# Fitting a helical minibinder to a YCII-related protein

The target is a YCII-related domain-containing protein from an unclassified Chloroflexota bacterium, and the sequence used here may be just one domain of it. All structures and outcomes below are computed predictions, not measurements.

Target sequence: MTDELPPGVAIETIFVVEATYGPDAAERRRPVRAEHLARIARLRDEGIVLEAGGYLDFSTALMLVRAPDADAALALFADDVYLRTGVWTELRARPLGRVVRG

Starting binder: SRLEQVQALIRWTKRAIEAFERRLRELEEAGPTPENERERRKTERKLARAQKALREAQAEEERLLQ

Predicted structure:
Amino acid sequence: MTDELPPGVAIETIFVVEATYGPDAAERRRPVRAEHLARIARLRDEGIVLEAGGYLDFSTALMLVRAPDADAALALFADDVYLRTGVWTELRARPLGRVVRG
Amino acid sequence: SRLEQVQALIRWTKRAIEAFERRLRELEEAGPTPENERERRKTERKLARAQKALREAQAEEERLLQ
């Protein structure tokens, strides 16, 4: 049994995918933003992406995702239109212990 | 719920497998250079891990549905 956690609390291992915005991202994204956001919305509807957003200073975007390892987490963003067009310049993924009701 | 978490994991993992398989086809079409061979081996390892993870997640889903 999990005596290490309070009753009704669990830790779900997920991944945070971080994307670095490139130069002029606000302008660069304009022609492709609708396509990008529609894809993110579909992934949210399917429960694959839990949350997605970008820091308002255009430094980094974050996508919280259910994936089995960092490489799998990165795989669905590797051909994202934002990477293809230079809106994002780099991706990385890190594991996160998400506190949830168990 | 745990079932919802596992089902989402299955969906993502299937899509990751498809992406890795597509990458392998791209590397095959690009030809057998040393660089392409290294990338092919990396991608094959990622694919194998994802396939194992899919089997494990599907087994867990089955247990949760009992």
């Amino acid at each position: 049994m999990t005596d290490e956690l309070p009753p009704g609390v669990a830790i779900e291992t997920i991944f945070v995918v971080e994307a670095t915005y490139g130069p002029d991202a606000a302008e660069r994204r304009r022609p492709v933003r609708a396509e990008h956001l529609a894809r993110i919305a579909r992934l949210r509807d399917e429960g694959i992406v839990l949350e997605a957003g970008g820091y308002l200073d255009f430094s980094t975007a974050l996508m919280l995702v259910r994936a089995p390892d960092a490489d799998a987490a990165l795989a669905l963003f590797a051909d994202d239109v934002y990477l293809r067009t230079g809106v994002w310049t780099e991706l990385r993924a890190r594991p996160l212990g998400r506190v949830v009701r168990g | 719920s745990r079932l919802e978490q596992v089902q989402a994991l299955i969906r993502w993992t299937k899509r990751a497998i498809e992406a890795f398989e597509r990458r392998l086809r791209e590397l095959e079409e690009a030809g057998p250079t040393p660089e392409n061979e290294r990338e092919r081996r990396k991608t094959e390892r990622k694919l194998a891990r994802a396939q194992k993870a899919l089997r494990e997640a599907q087994a867990e889903e089955e247990r949760l549905l009992q």

The 66-residue binder meets the target with two helices. The first supplies most of the interface. Its Q5 lies against target E12 and R66, and its L9 against target A67 and P68. Binder W12 reaches among target I48, L76 and their neighbors, while binder A16 and F20 rest on the target helix around A72. Binder R11 hydrogen bonds to the backbone of target E46, and binder R15 and R22 form salt bridges with target E46 and D79, respectively.

From the second helix, binder K46 and R49 meet the acidic patch at target D69 and D71, and binder A53 touches target P68.

Each trial makes one or two replacements in the binder and is compared with the reference, meaning the best design up to that point.

## Trial 1: A8I and L9F

The predicted binding outlook for A8I with L9F is strongly negative. In the reference, binder A8 only grazes target G47, I48 and R66, and binder L9 lies against target A67 and P68. The variant has no reliable placement on the target. Enlarging two adjacent side chains may crowd these target loops, but neither replacement can be blamed separately. Both are dropped.

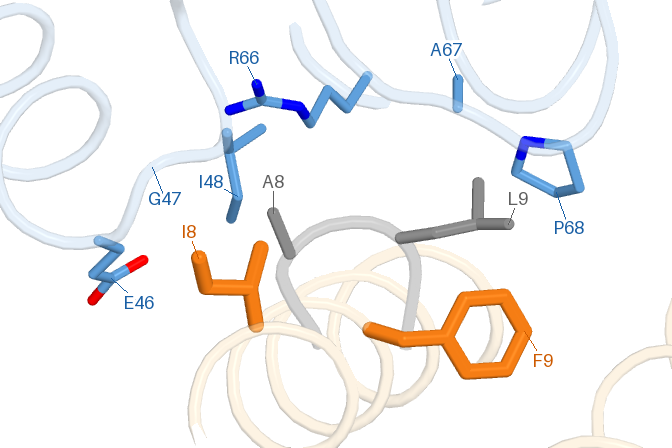
Binder L9F and A8I near target G47, I48, R66, A67 and P68, with old side chains in gray, new ones in orange and target residues in blue. Here and below, any dashes link polar atoms that lie close in one sampled model; only those that persist from model to model count as bonds in the text.

## Trial 2: A8G

When you put A8G into the binder, predicted affinity falls sharply. Glycine removes the methyl group that brushes target G47, I48 and R66, and the binding arrangement becomes uncertain. Such light contacts hardly explain so large a loss. Glycine's tendency to loosen helices could contribute, and the binder keeps A8.

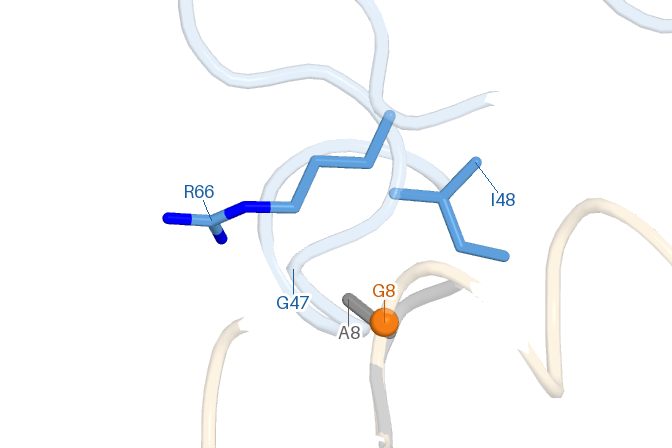
Binder A8G, laid onto the earlier design's pose, beside target G47, I48 and R66.

## Trial 3: Q5R

Following Q5R, the complex shows improved binding in the model. Like the glutamine before it, binder R5 lies against target E12 and R66. A positive side chain plausibly suits the acidic E12, although no salt bridge appears and the new charge sits close to the equally positive R66. Elsewhere, binder W12 loses its side-chain packing with target A72. The contacts explain the gain only partly, and the Q5R design becomes the reference.

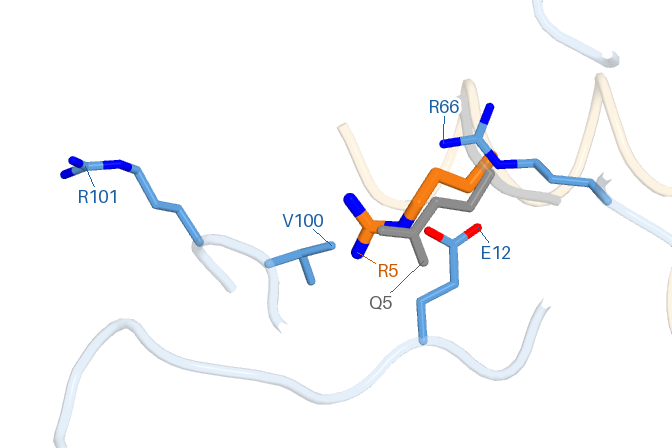
Binder Q5R with target E12, R66, V100 and R101.

## Trial 4: K46P and R49K

If K46P and R49K are tested together, they should come out far behind the reference. Binder K46 forms a salt bridge with target D71 in the reference, and binder R49 pairs with target D69 and D71. With the replacements, the model finds no dependable binding position.

Lysine preserves the charge at 49. Proline removes it at 46 and lacks the backbone NH that a helix needs for hydrogen bonding. That makes proline the likelier culprit, though the trial does not separate the two. Neither is kept.

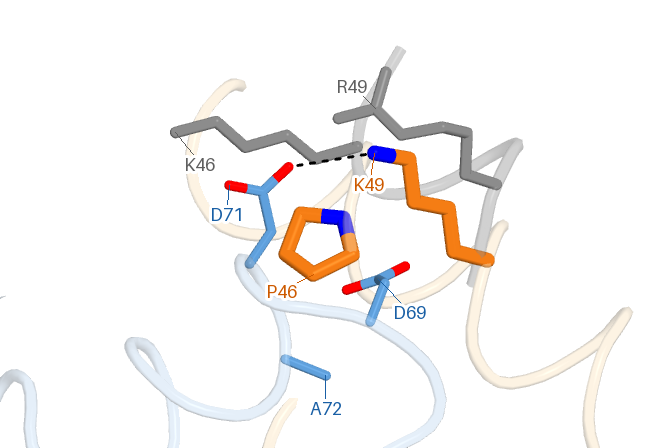
Binder R49K and K46P near target D69, D71 and A72.

## Trial 5: E62A

For the E62A variant, predicted affinity declines steeply. Binder position 62, on the second helix, has no lasting contact with the target as either glutamate or alanine. The only contact change is that binder W12 settles against target A72 again. The interface offers no clear explanation, and E62 stays.

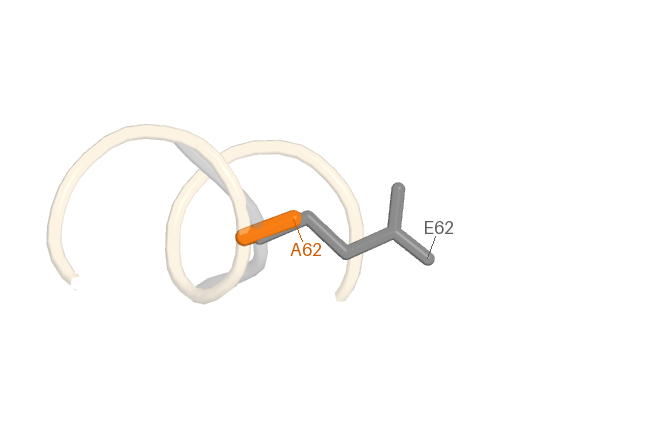
Binder E62A, with no target residue close enough to be drawn.

## Trial 6: A8G

The binding outlook for A8G, now in the binder carrying R5, is likely neutral. Binder G8 still skims target G47 and R66 and gives up only alanine's faint touch on target I48.

The same replacement fared very badly in trial 2, when position 5 was glutamine. Perhaps R5 makes the complex more tolerant, so the earlier loss is no general rule against glycine here. With nothing gained, the reference retains A8.

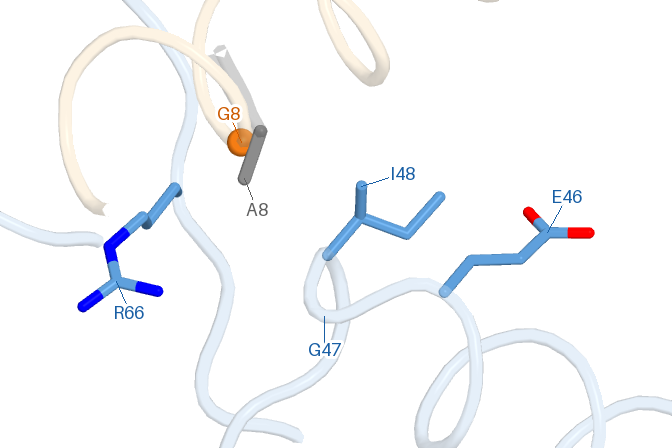
Binder A8G beside target E46, G47, I48 and R66.

## Trial 7: L9P and F20L

When you put L9P and F20L into the binder, modelled affinity drops a long way. The reference has binder L9 against target A67 and P68, and binder F20 across target D71, A72 and A75. The variant cannot be placed with confidence. A proline within the main binding helix could distort it, while leucine covers less surface than phenylalanine. Their effects are entangled here, and both are discarded.

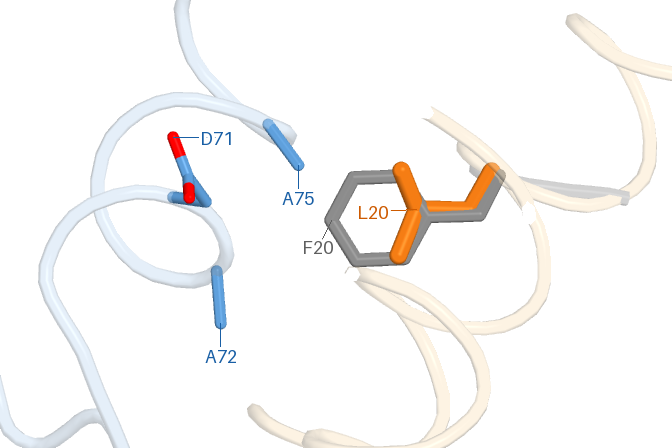
Binder F20L, laid onto the earlier design's pose, near target D71, A72 and A75.

## Trial 8: L9Y and F20E

Following L9Y and F20E, the complex is predicted to show severely impaired binding. Again, no trustworthy arrangement emerges. Tyrosine puts a large ring where binder L9 fitted against target A67 and P68. Glutamate puts a negative charge where binder F20 lay beside the acidic target D71. Either could be harmful, and the reference is unchanged.

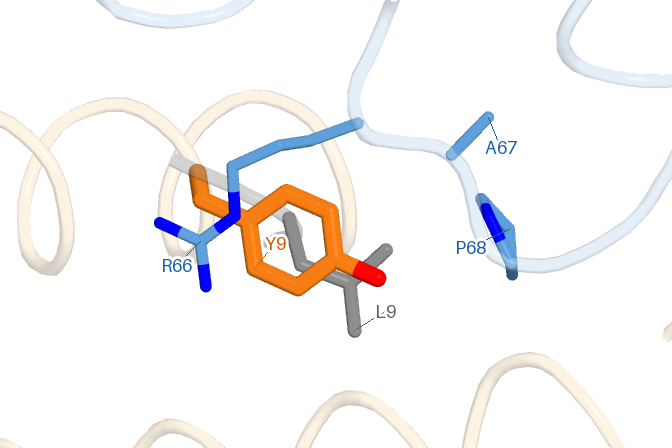
Binder L9Y next to target R66, A67 and P68.

## Trial 9: W12A and E28A

If W12A and E28A are tested together, they should come out far ahead of the reference. Binder W12 touches target I48, V65, R66, A67, A73, L76 and F77, and hydrogen bonds to the backbone of target A72. Alanine keeps only the I48 contact. However, new packing appears nearby: binder A8 with target G47, binder R11 with target E46, and binder R15 with target L43.

One reading is that tryptophan props the helix away from the surface, and alanine lets its neighbors settle in. Binder position 28 makes no persistent target contact before or after, but an indirect contribution cannot be excluded. Both replacements join R5 in the new reference.

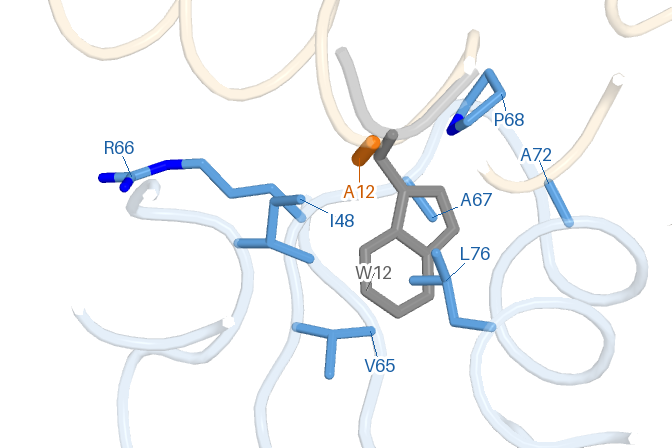
Binder W12A with target I48, V65, R66, A67, P68, A72 and L76.

## Trial 10: R11H and T13L

For the variant with R11H and T13L, computed affinity declines. Binder H11 stays against target E46 and I48 but lacks arginine's hydrogen bond to the E46 backbone. Binder L13 touches target P68, as threonine did.

Other contacts rearrange. Binder A8 and L9 gain target R66 while binder R5 loses it, and binder F20 and A53 lose target A72 and P68, respectively. The missing hydrogen bond or the bulkier leucine could be responsible. Neither replacement is carried forward.

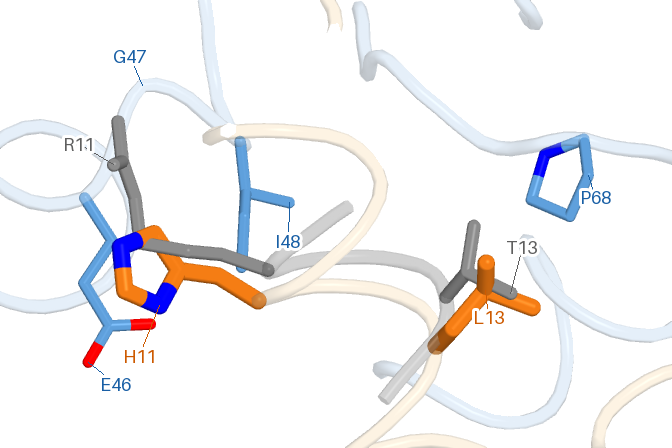
Binder R11H and T13L with target E46, G47, I48 and P68.

## Trial 11: F20L

The binding outlook for F20L alone is likely neutral. Binder F20 spans target D71, A72 and A75, whereas leucine reaches only A75. The ring's broader coverage therefore seems dispensable in this reference. That points toward proline as the trouble in trial 7, although the binder has changed since then. F20 remains.

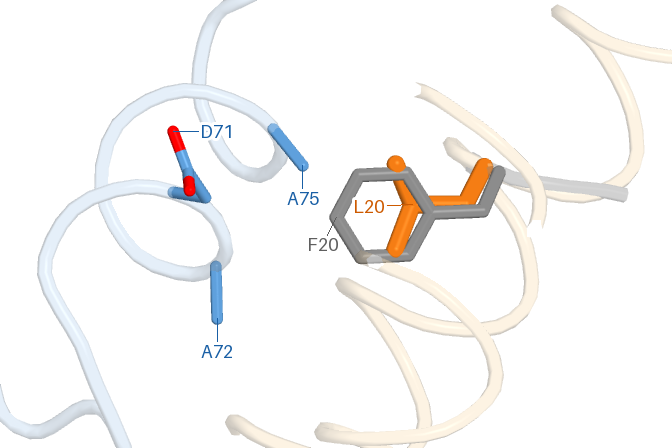
Binder F20L against target D71, A72 and A75.

## Trial 12: R49A

When you put R49A into the binder, predicted affinity holds. Binder R49's salt bridges with target D69 and D71 disappear, leaving alanine just within reach of D69. Salt bridges near solvent often contribute little, because water competes for the charges, and that may be the case here. The reference keeps R49.

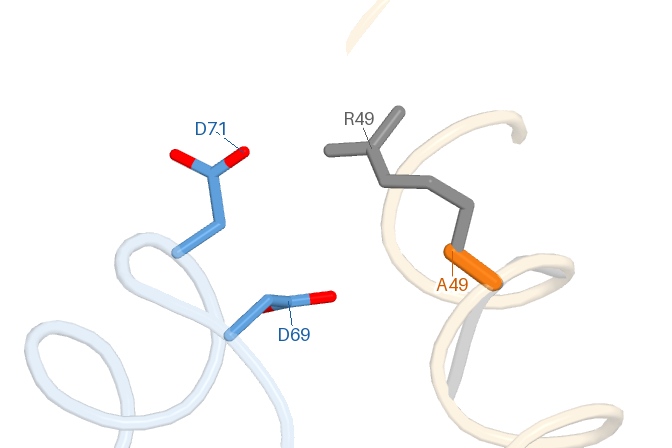
Binder R49A opposite target D69 and D71.

## Trial 13: A16F and R49S

Following A16F and R49S, the modelled complex shows greatly impaired binding. Binder A16 touches only target A72, but phenylalanine also reaches target I48, A67, P68 and L76. The whole binder shifts, with its A8 leaving target G47 and its L9 leaving target A67. Binder S49 loses the salt bridges and only brushes target D69.

Since losing those bridges cost little in trial 12, the likelier cause is the ring at 16 pushing the helix out of place. Both replacements are dropped.

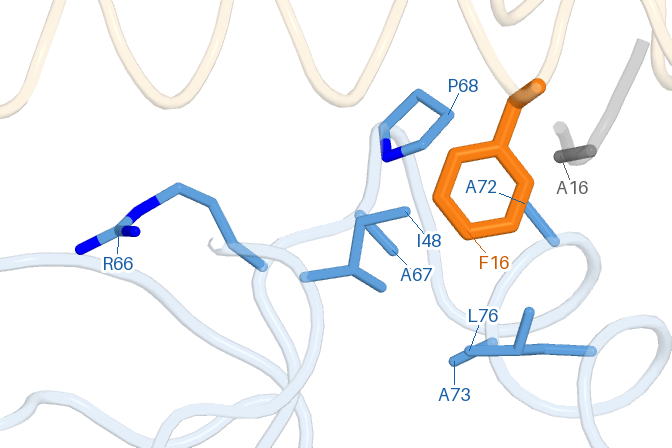
Binder A16F among target I48, R66, A67, P68, A72, A73 and L76.

## Trial 14: R15Y

If R15Y is tested, it should come out level with the reference. Binder R15 lies against target L43 and forms a salt bridge with target E46, but also sits near the positive target R39. Tyrosine keeps L43, hydrogen bonds to E46, and adds contact with target I48 and L76. Extra packing and relief from charge repulsion may offset the lost salt bridge. R15 is retained.

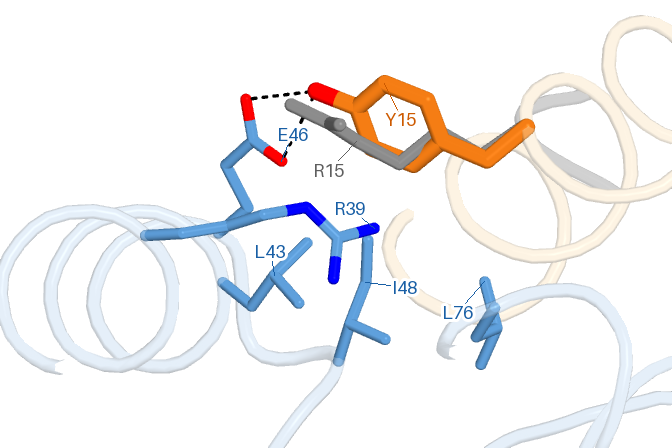
Binder R15Y with target R39, L43, E46, I48 and L76.

## Trial 15: A12Y

For the A12Y variant, predicted affinity declines sharply. Where binder A12 touches only target I48, tyrosine adds target A67, A72 and L76 and hydrogen bonds to the backbones of the last two. Meanwhile, binder R11 loses its packing with target E46 and I48, and binder R15 loses target L43.

This partly reverses the contact changes of trial 9, with binder A28 still in place. It supports the idea that a large ring at 12 makes its own contacts at its neighbors' expense. A12 stays.

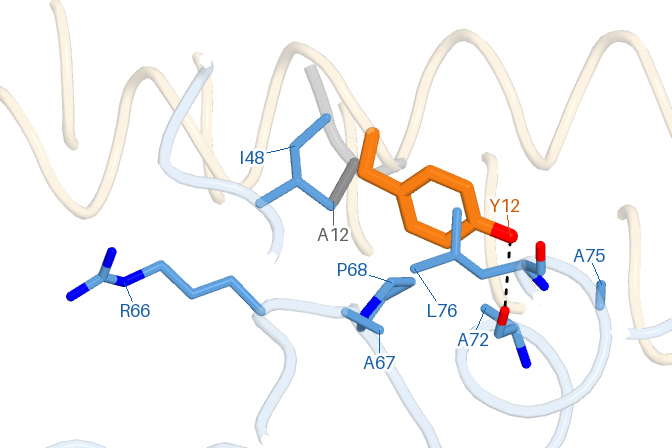
Binder A12Y among target I48, R66, A67, P68, A72, A75 and L76.

## Trial 16: T13S and R15K

The binding outlook for T13S with R15K is likely neutral. Serine at binder position 13 makes lighter contact with target P68 than threonine does. Binder K15 preserves the salt bridge with target E46 and the contact with target L43, and also reaches target I48 and L76. Lysine seems able to do arginine's job, offering a similar carbon chain and positive tip. Neither replacement is adopted.

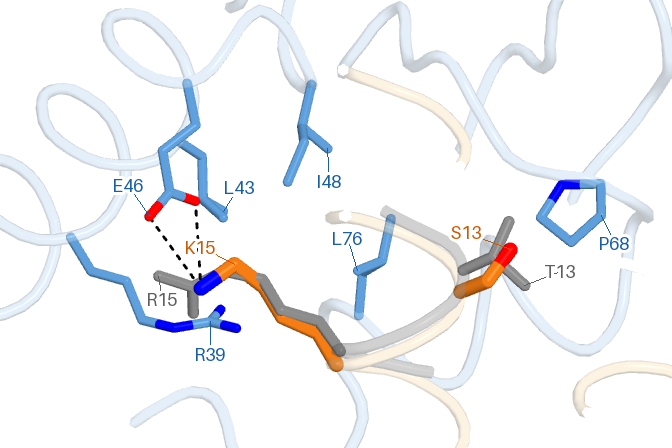
Binder R15K and T13S with target R39, L43, E46, I48, P68 and L76.

## Trial 17: R22H

When you put R22H into the binder, computed affinity stays about the same. Binder R22 forms a salt bridge with target D79, while the shorter, mostly uncharged histidine makes no regular contact. This bridge at the end of the interface appears to add little. The reference keeps R22.

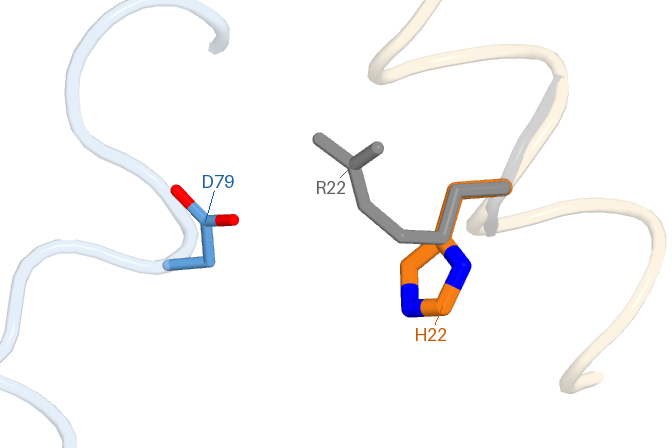
Binder R22H near target D79.

## Trial 18: R15K and K46R

Following R15K and K46R, the complex is expected to show essentially unchanged binding. Binder K15 again pairs with target E46 and lies against target L43 and I48. Binder R46 preserves lysine's packing and salt bridge with target D71. Both swaps conserve charge and the main partners, which probably explains the even result. The reference stands.

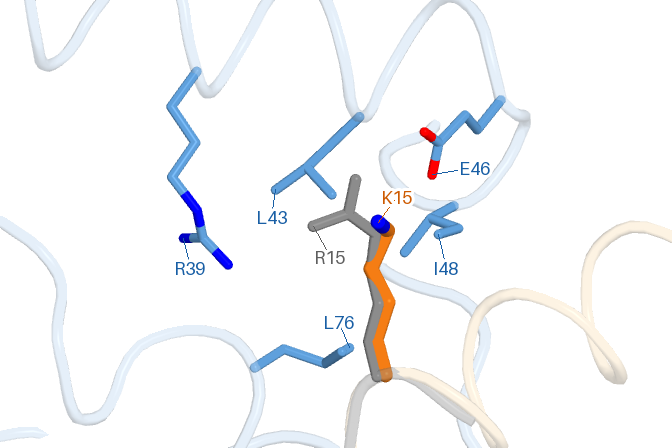
Binder R15K with target R39, L43, E46, I48 and L76.

## Trial 19: L9M and R22E

If L9M and R22E are tested together, they should come out about even with the reference. The flexible, nonpolar methionine keeps binder L9's contacts with target A67 and P68 and adds target R66. Binder E22 loses the bridge to target D79 and finds no stable partner. Tolerance of a charge reversal fits trial 17, though the two effects could also be offsetting. Neither replacement is kept.

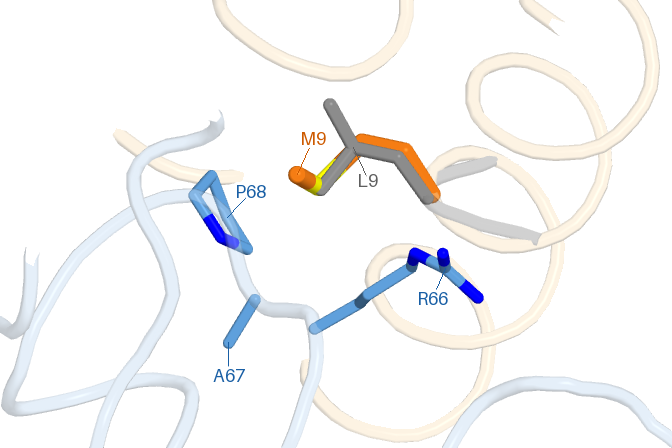
Binder L9M beside target R66, A67 and P68.

## The resulting design

The best design comes from trial 9 and carries Q5R, W12A and E28A. It is predicted to bind far better than the starting binder, with a confidently modelled interface.

Final binder: SRLERVQALIRATKRAIEAFERRLRELAEAGPTPENERERRKTERKLARAQKALREAQAEEERLLQ

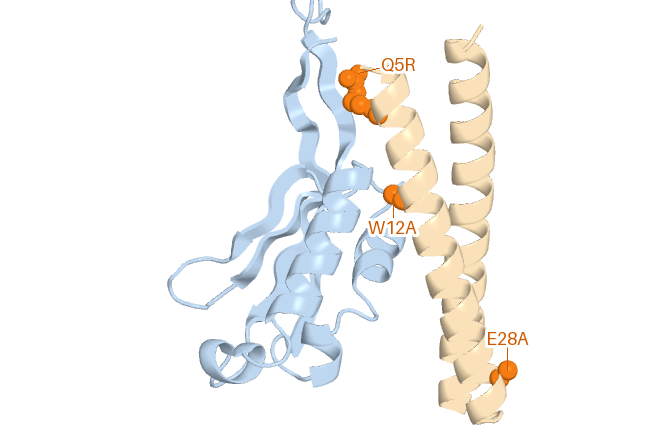
The whole final complex, with the target in pale blue, the binder in pale orange and side chains that differ from the start as orange spheres.

## What this target wants

The predictions favor a first helix that lies close to the target, with small side chains at its center. Alanine suits binder position 12, facing target I48, and position 16, facing target A72. Designs with aromatic rings at either position fare much worse despite the rings' extra contacts. Binder position 8, beside target G47, also appears best kept small, with alanine safer than glycine.

Around that center, the predictions favor arginine at binder position 5, by target E12 and R66. They also support keeping binder R11, which bonds to the target E46 backbone, and binder T13, although these two were only replaced together in the variant that declined. Binder position 9 accepts leucine or methionine against target A67 and P68, and position 20 accepts phenylalanine or leucine against target A75. Binder position 15 accepts arginine, lysine or tyrosine, each able to cover target L43 and offer a polar group to target E46.

Lysine or arginine at binder position 46 pairs with target D71, while the salt bridges from binder positions 22 and 49 look optional. Binder E62 is worth keeping, for reasons the contacts do not reveal. On the less certain evidence of paired replacements, the predictions also argue against proline in either helix, aromatic rings at binder position 9, and a negative charge at binder position 20.